# Shaping a nanobody against a Rieske domain protein

The target was a Rieske 2Fe-2S domain-containing protein from Myxococcota, and the binder was a 119-residue nanobody (VHH).

Target sequence: MPLRVRVCRIADVPVGEIRAFTVRGVTWPVIVVYVDGELVAVPGVCPHEDVALADGYLDGQAIICPAHAYRFDLHTGRCRHDAGLELRRYPITVIGDEIWVDLL

Starting nanobody: EVQLVESGGGLVQPGGSLTLSCAASGFTIDDFIMAWYRQAPGKKRELVAGIIDEVNINYMDSVKGRFTISRDNAKNSVYLQMNSLRAEDTAVYYCAALLLQFRGIIEYWGQGTLVTVSS

Computed backbone of the complex, before any changes:
């Protein structure tokens, strides 16, 4: 079984906005967002640059890094600008009103 | 020197109980995810339970309701209470300390303690 951690509550996830959450023992924040009515969890660090993805914005099904406007698809994790870059997507399990993610 | 030392393993009959302990030295467990893994003969090592704090605790499905993980940061220790033991719980149990980094994992592992559930 993967290592599963509680990140936040469902009520903590804003619609149409990016919010990052911290978990003890995990040295980077986890972003949880809605994409087409579904919850998606990704790391809050841009794979291209050492910048916070939470300072970027959402455009359709993509999250846009604030540094160089690199575009990452939230369904696939693929970078539009560099095929060698991928934004991981963490599997989500909802238990009651809590959001849990698989980090390993 | 970093060490995790497990104790409390042994032979127990089905339906019995054991408490495993893991004492850490050379570092403090406070900021680590603490976990118990197990490996049965011929099987891959599997996560049994993980704990960050009182509300961030995770169990594999087959042990949920029977096993309880806990940590005592003041004693630098983590525990696994195992109740209603079954033959399929027979394995070497390992304590692990995990600090997840963006591009890697700091992992500390114990030597393991054998739990045998048999008539």
């Amino acid at each position: 079984m993967p290592l599963r951690v509680r990140v936040c509550r469902i009520a903590d996830v804003p619609v149409g906005e990016i919010r990052a959450f911290t978990v003890r023992g995990v040295t980077w924040p986890v972003i949880v967002v809605y994409v087409d009515g579904e919850l998606v969890a990704v790391p809050g660090v841009c794979p291209h640059e050492d910048v916070a993805l939470a300072d970027g914005y959402l455009d359709g099904q993509a999250i846009i890094c604030p540094a160089h406007a690199y575009r990452f698809d939230l369904h696939t994790g693929r970078c539009r600008h560099d095929a060698g870059l991928e934004l991981r997507r963490y599997p989500i399990t909802v238990i009651g009103d809590e959001i849990w993610v698989d980090l390993l | 020197e970093v060490q995790l030392v497990e104790s409390g393993g042994g032979l127990v009959q089905p339906g019995g109980s054991l408490t495993l302990s893991c004492a850490a030295s050379g570092f403090t467990i406070d900021d680590f995810i603490m976990a118990w893994y197990r490996q049965a003969p011929g099987k891959k090592r599997e996560l049994v339970a993980g704990i960050i704090d009182e509300v961030n605790i995770n169990y594999m499905d087959s042990v949920k309701g029977r096993f309880t993980i806990s940590r005592d940061n003041a004693k630098n220790s983590v525990y696994l209470q195992m109740n209603s033991l079954r033959a399929e719980d027979t394995a070497v149990y390992y304590c692990a300390a995990l600090l997840l980094q963006f591009r890697g994992i700091i992992e500390y592992w114990g030597q393991g303690t054998l739990v045998t559930v048999s008539s």

The site comprised the target's N-terminal segment and first strand, a loop running from R24 to W28, another loop around V45, and the C-terminal L103 and L104. The nanobody met it with all three CDR loops and some framework. Numbering is sequential along each chain rather than by an antibody scheme, and residues below are the binder's unless marked as the target's. All structures and binding effects here are computed estimates that experiments would have to confirm.

## Round 1: Q101L

Q101 in CDR3 only grazed target T27 and W28. Judged against the starting design, the Q101L variant's predicted hold was firmer, and it was carried forward. Leucine rested against target T27, although I105 left target L104. A nonpolar side chain probably suited the threonine's methyl group.

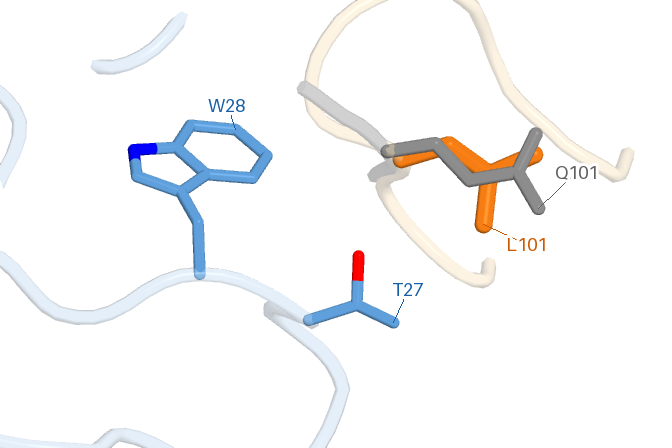
Q101L beside target T27 and W28, with the old side chain gray, the new one orange and target residues blue. Each close-up shows one of several predicted models, with close polar atoms joined by dashes; the text follows the consensus of the predictions, so the two can differ.

## Round 2: N58D+L98F+F102S

N58 lay against target M1, L98 skimmed target L3 and G25, and F102 covered target W28, P43 and V45. Together, the substitutions were a large setback for predicted binding. F98 reached target L104 and S102 hydrogen-bonded to target D50, but target W28 lost its contacts with positions 100 and 102. Lost nonpolar burial may have contributed.

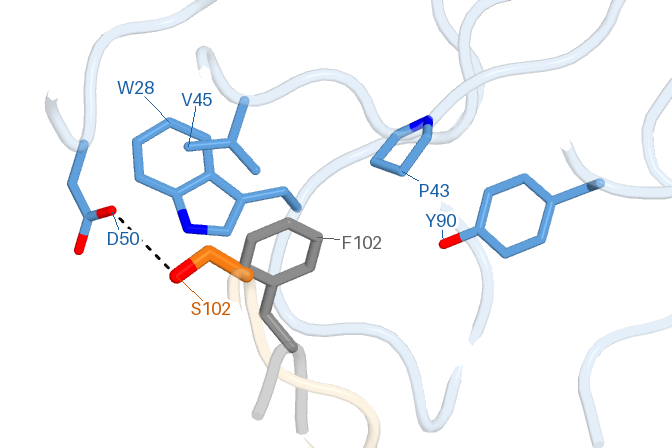
F102S with target W28, P43, V45, D50 and Y90.

## Round 3: L100V

L100 nestled among target V26, W28, L103 and L104, its backbone hydrogen-bonded to target G25 and T27. The computed outcome of L100V was a loss of binding. Valine kept the backbone bonds but packed only against target V26, so it was probably too short for this hydrophobic patch.

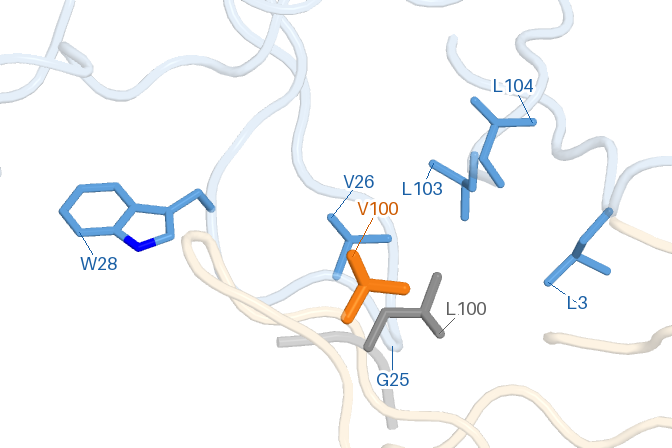
L100V among target V26, W28, L103 and L104.

## Round 4: L100V+F102S

L100 and F102 both leaned on target W28. Against the best design so far, this variant's modelled hold was looser. S102 touched target V45, and small contacts appeared elsewhere, but neither new residue reached target W28. Shrinking both side chains likely left too much of that surface uncovered.

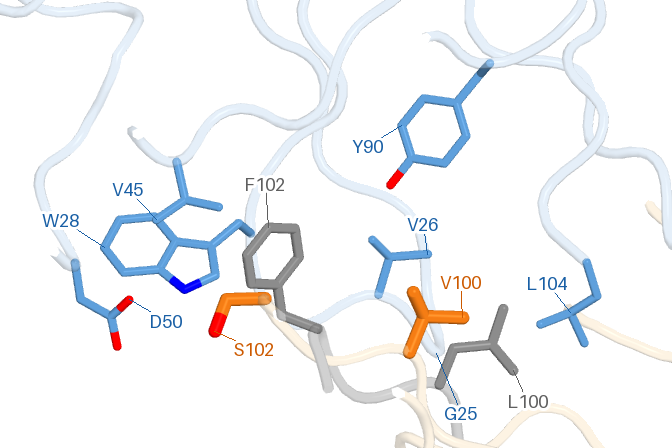
L100V+F102S near target V26, W28, V45, D50 and L104.

## Round 5: N58D+F102S

N58 contacted target M1, while F102 sat on target W28, P43 and V45. Introduced into this binder, the pair was a large predicted setback. D58 made only glancing contacts. S102 bonded to target D50, but R103 lost its salt bridge to that residue and L100 left target W28. A loss like that of round 2 therefore did not require L98F.

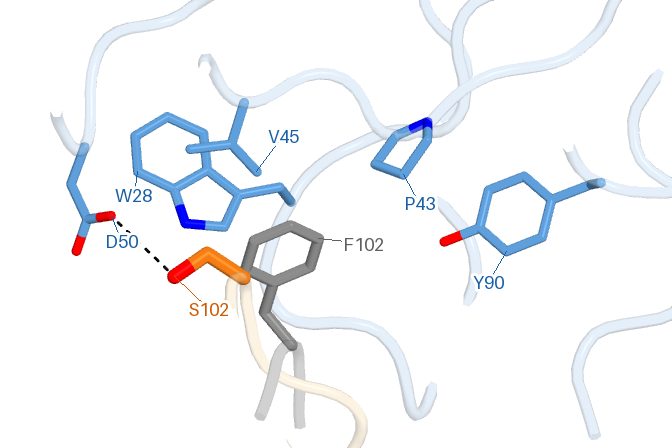
F102S beside target W28, P43, V45 and D50.

## Round 6: D30Q+I33S+F102T

In CDR1, D30 brushed target R24 and I33 pressed on target L3 and G25; in CDR3, F102 covered the patch around target V45. The outcome was a large loss of predicted binding. The complex could not be modelled reliably, so blaming the removal of two hydrophobic side chains is only a guess.

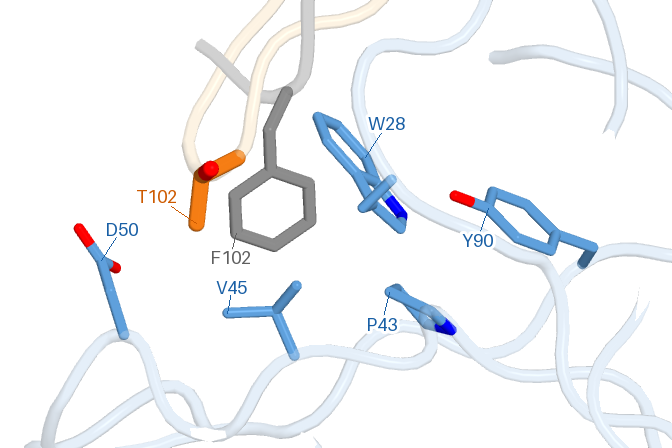
F102T with target W28, P43, V45 and D50.

## Round 7: I52A+N58D+L100V

I52 contacted target V5 and R24, N58 met target M1, and L100 filled the patch around target V26. Judged against the best design so far, still the Q101L variant, the predicted hold was firmer, and all three substitutions were kept.

D58 now formed a salt bridge with target R4 and lay against target W100, while A52 and V100 touched less than their predecessors. N58D and L100V had previously appeared only in losing variants. Perhaps trimming position 52 let CDR2 settle where aspartate could reach the arginine, though I52A was not tested alone.

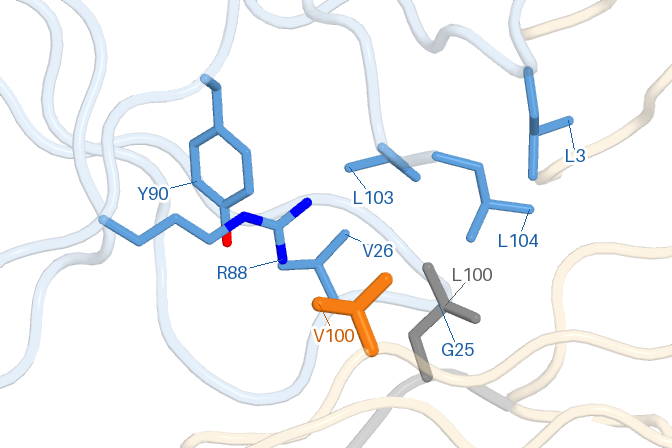
L100V among target L3, V26, L103 and L104.

## Round 8: D58N+L101Q

These substitutions restored two starting residues. D58 had paired with target R4, and L101 by now only grazed target T27. The double reversal was a setback for computed binding. N58 lacked the salt bridge, while Q101 remained peripheral. Losing the charge pair is a plausible cause, but round 1 suggests that position 101 mattered too.

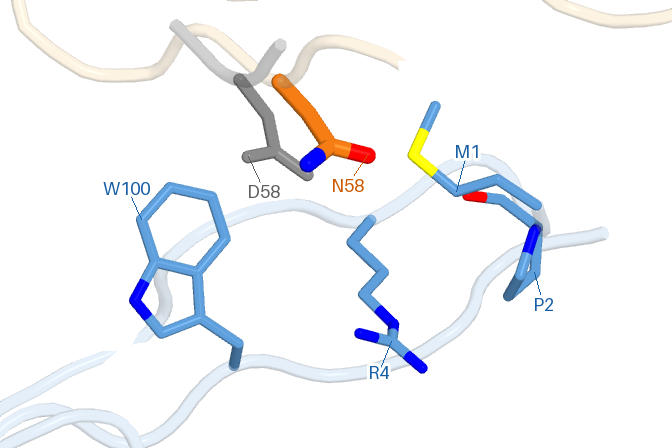
D58N near target M1, P2, R4 and W100.

## Round 9: N56L+I57V+D58F

N56 lay along target V5 and R6 and hydrogen-bonded to the latter's backbone, I57 skimmed target W100, and D58 paired with target R4. The predicted outcome was a large loss of binding. No dependable binding arrangement emerged, possibly because the new nonpolar side chains could supply neither polar interaction.

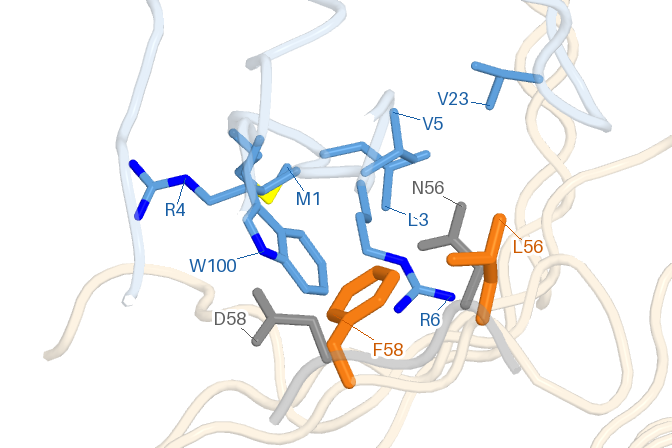
N56L+D58F with target R4, V5, R6 and W100.

## Round 10: I57A

I57 made only marginal contact with target W100. Compared with the best design so far, the I57A variant's modelled hold was neither firmer nor looser, and isoleucine stayed. Alanine was similarly peripheral, suggesting that this side chain contributed little to the interface.

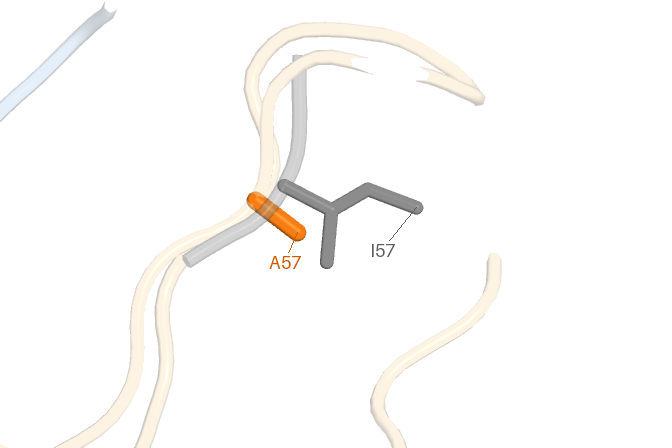
I57A, with no target residue close enough to be drawn.

## Round 11: N56Q

N56 touched target V5 and R6 and bonded to the target backbone. Introduced alone, N56Q was a large setback for predicted binding. Glutamine kept the hydrogen bond but lost target V5, and D58 packed less closely with target R4. One extra methylene probably disturbed the fit of CDR2 along the strand.

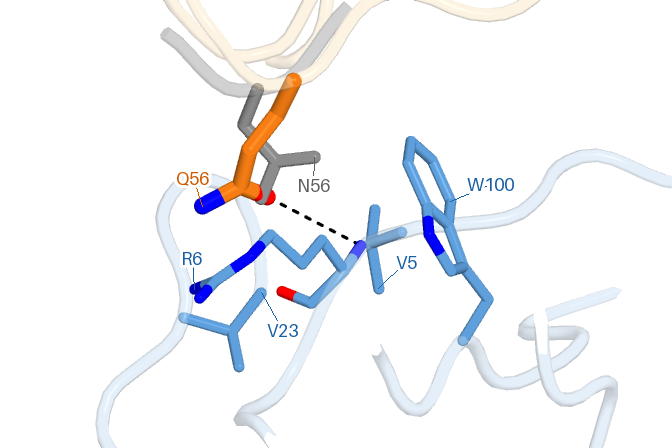
N56Q beside target V5, R6, V23 and W100.

## Round 12: N56Y+V100S+L101N

N56 engaged the target's first strand, V100 touched target V26 and L103, and L101 brushed target T27. The computed outcome was a large loss of binding. The binder could not be placed with confidence, leaving no contacts to explain which substitution mattered.

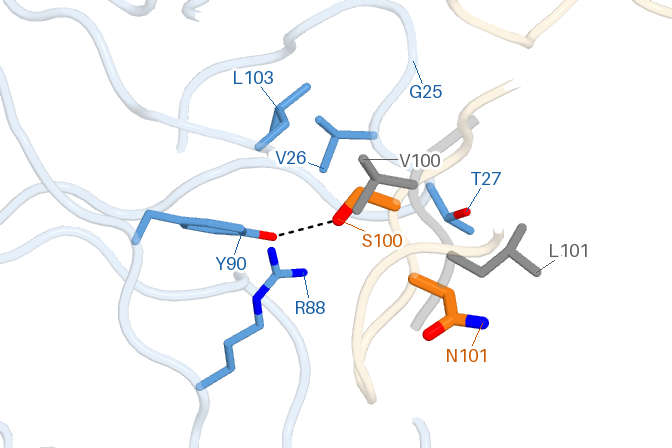
V100S+L101N near target G25, V26, T27 and L103.

## Round 13: I57L+D58E

I57 sat at the edge of target W100, while D58 contacted that residue and paired with target R4. Against the best design so far, this variant's predicted hold was far looser. E58 kept the salt bridge but touched target M1 instead of target W100, and M60 lost target M1. The longer acid may have fitted poorly, although I57L could share the blame.

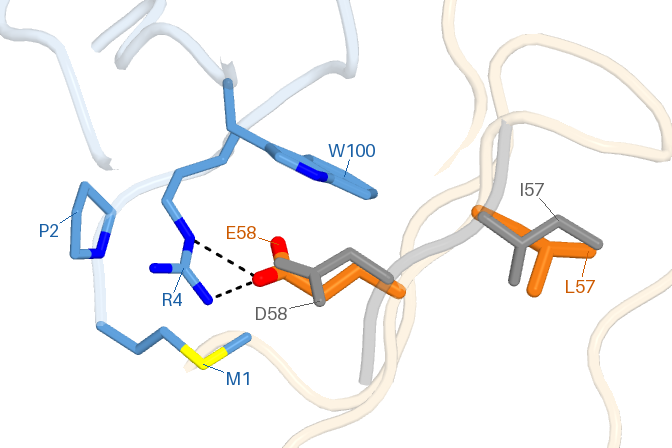
I57L+D58E with target M1, P2, R4 and W100.

## Round 14: V100I+F102S

V100 contacted target V26 and L103, and F102 now lay over target V45, C46, P47 and D50. The pair was an improvement for predicted binding and was carried forward.

I100 kept the backbone bonds and extended to target L104, while S102 touched target V45 and hydrogen-bonded to target D50. Fuller hydrophobic packing and a polar partner for the acid may both have helped. F102S had featured in losing variants, but phenylalanine had since shifted away from target W28 and P43, so replacing it perhaps cost less.

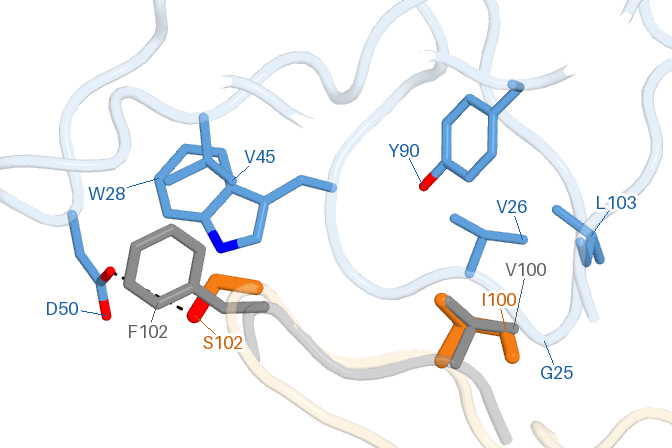
V100I+F102S among target V26, W28, V45, D50 and L103.

## Round 15: N56Y

N56 still contacted target V5 and bonded to the backbone of target R6. The outcome of N56Y was a large loss of modelled binding. Tyrosine rested on target R6 without the hydrogen bond, and V55 lost its own bond to that residue. The ring was probably too bulky for this close approach.

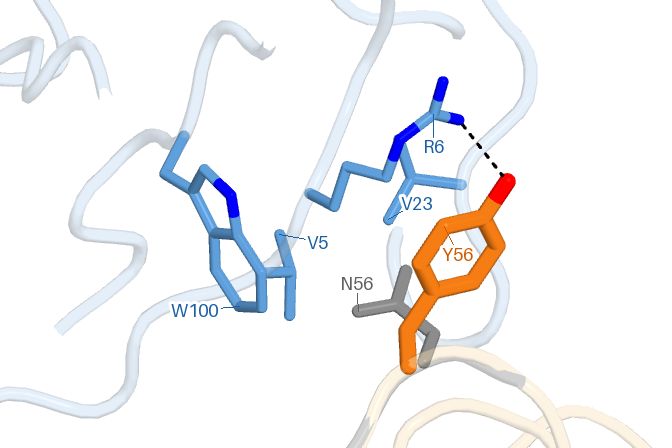
N56Y beside target V5, R6, V23 and W100.

## Round 16: A52I+V55D+S102W

A52 scarcely reached target V5 and R24, the V55 backbone bonded to target R6, and S102 bonded to target D50. Judged against the best design so far, the predicted hold was looser. I52 regained its packing and W102 spread over target W28, V45, P47 and D50, but the serine's hydrogen bond vanished, N56 left target V5 and I100 left target L103. Added bulk may have displaced more useful contacts.

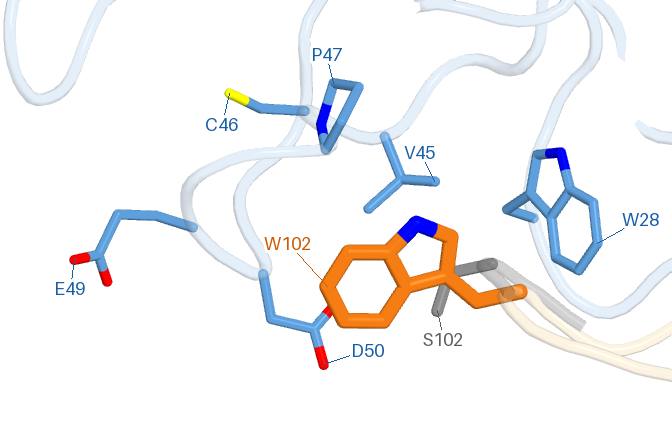
S102W with target W28, V45, P47 and D50.

## Round 17: I33N+V55Y+S102L

I33 lay on target L3 and G25, while V55 and S102 bonded to target R6 and D50, respectively. The combination was a setback for computed binding. Y55 preserved the backbone bond, but N33 lost target G25 and L102 could not bond to target D50. Either loss could have contributed.

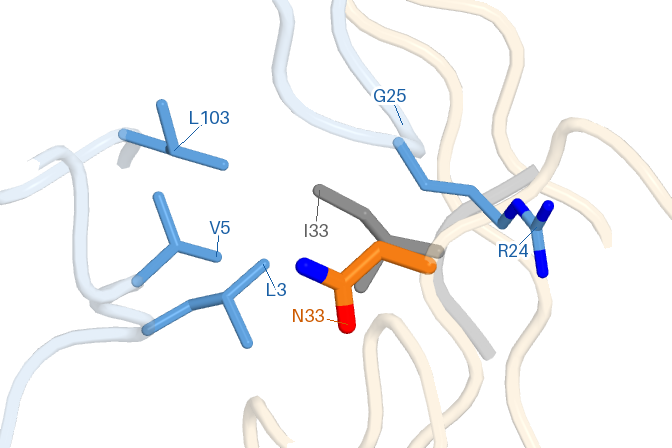
I33N near target L3, V5, R24 and G25.

## Round 18: L99Q

L99 rested against target G25 and T27. The predicted outcome of L99Q was no real change in binding, and leucine was retained. Glutamine made lighter contact, and D31 lost its backbone bond to target G25. The contacts do not explain why this cost so little.

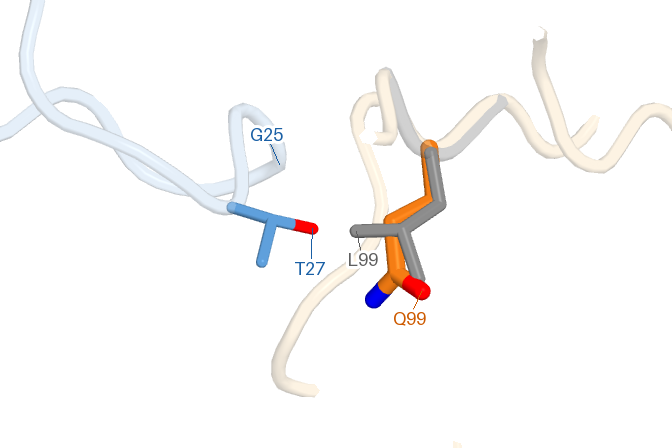
L99Q beside target G25 and T27.

## The resulting design

The best design overall came from round 14 and carried I52A+N58D+L100I+Q101L+F102S relative to the start. Its predicted binding was far better than the starting nanobody's, and its interface was modelled with confidence.

Final nanobody: EVQLVESGGGLVQPGGSLTLSCAASGFTIDDFIMAWYRQAPGKKRELVAGIADEVNIDYMDSVKGRFTISRDNAKNSVYLQMNSLRAEDTAVYYCAALLILSRGIIEYWGQGTLVTVSS

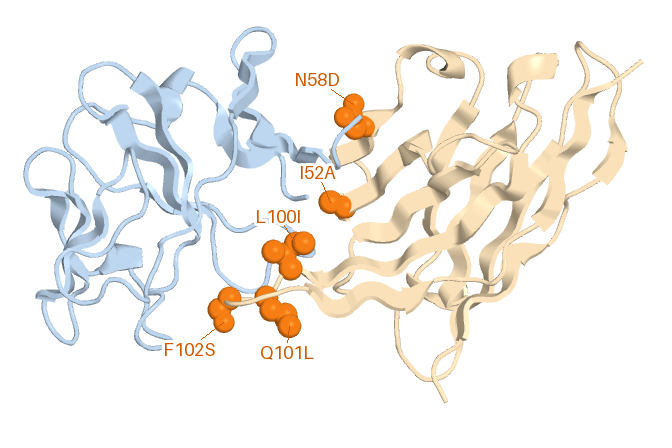
The whole final complex, with the target pale blue, the binder pale orange and side chains that differ from the start as orange spheres.

## What this target wants from a binder

Along the target's first strand, the predictions favor short polar side chains in CDR2. The clearest case is N56, which bonds to the backbone of target R6 and touches target V5; even glutamine was a poor replacement. Aspartate at 58 can pair with target R4, but did so only in designs descended from the one that introduced a small residue at 52.

In CDR3, they favor a backbone at position 100 that bonds to target G25 and T27, with a hydrophobic side chain large enough to reach target V26, L103 and L104. Leucine is preferred to glutamine at 101. Serine at 102 offers target D50 a hydrogen bond, though it was part of a gain only alongside I100. Nonpolar I33, L47 and M60 cover the target's N-terminus, while positions 57 and 99 each tolerated a substitution.

The predictions argue against enlarging position 56, removing the charge at 58, shortening position 100 on its own, or making several hydrophobic contact residues polar at once. They also favor retesting a rejected substitution once its surroundings have changed.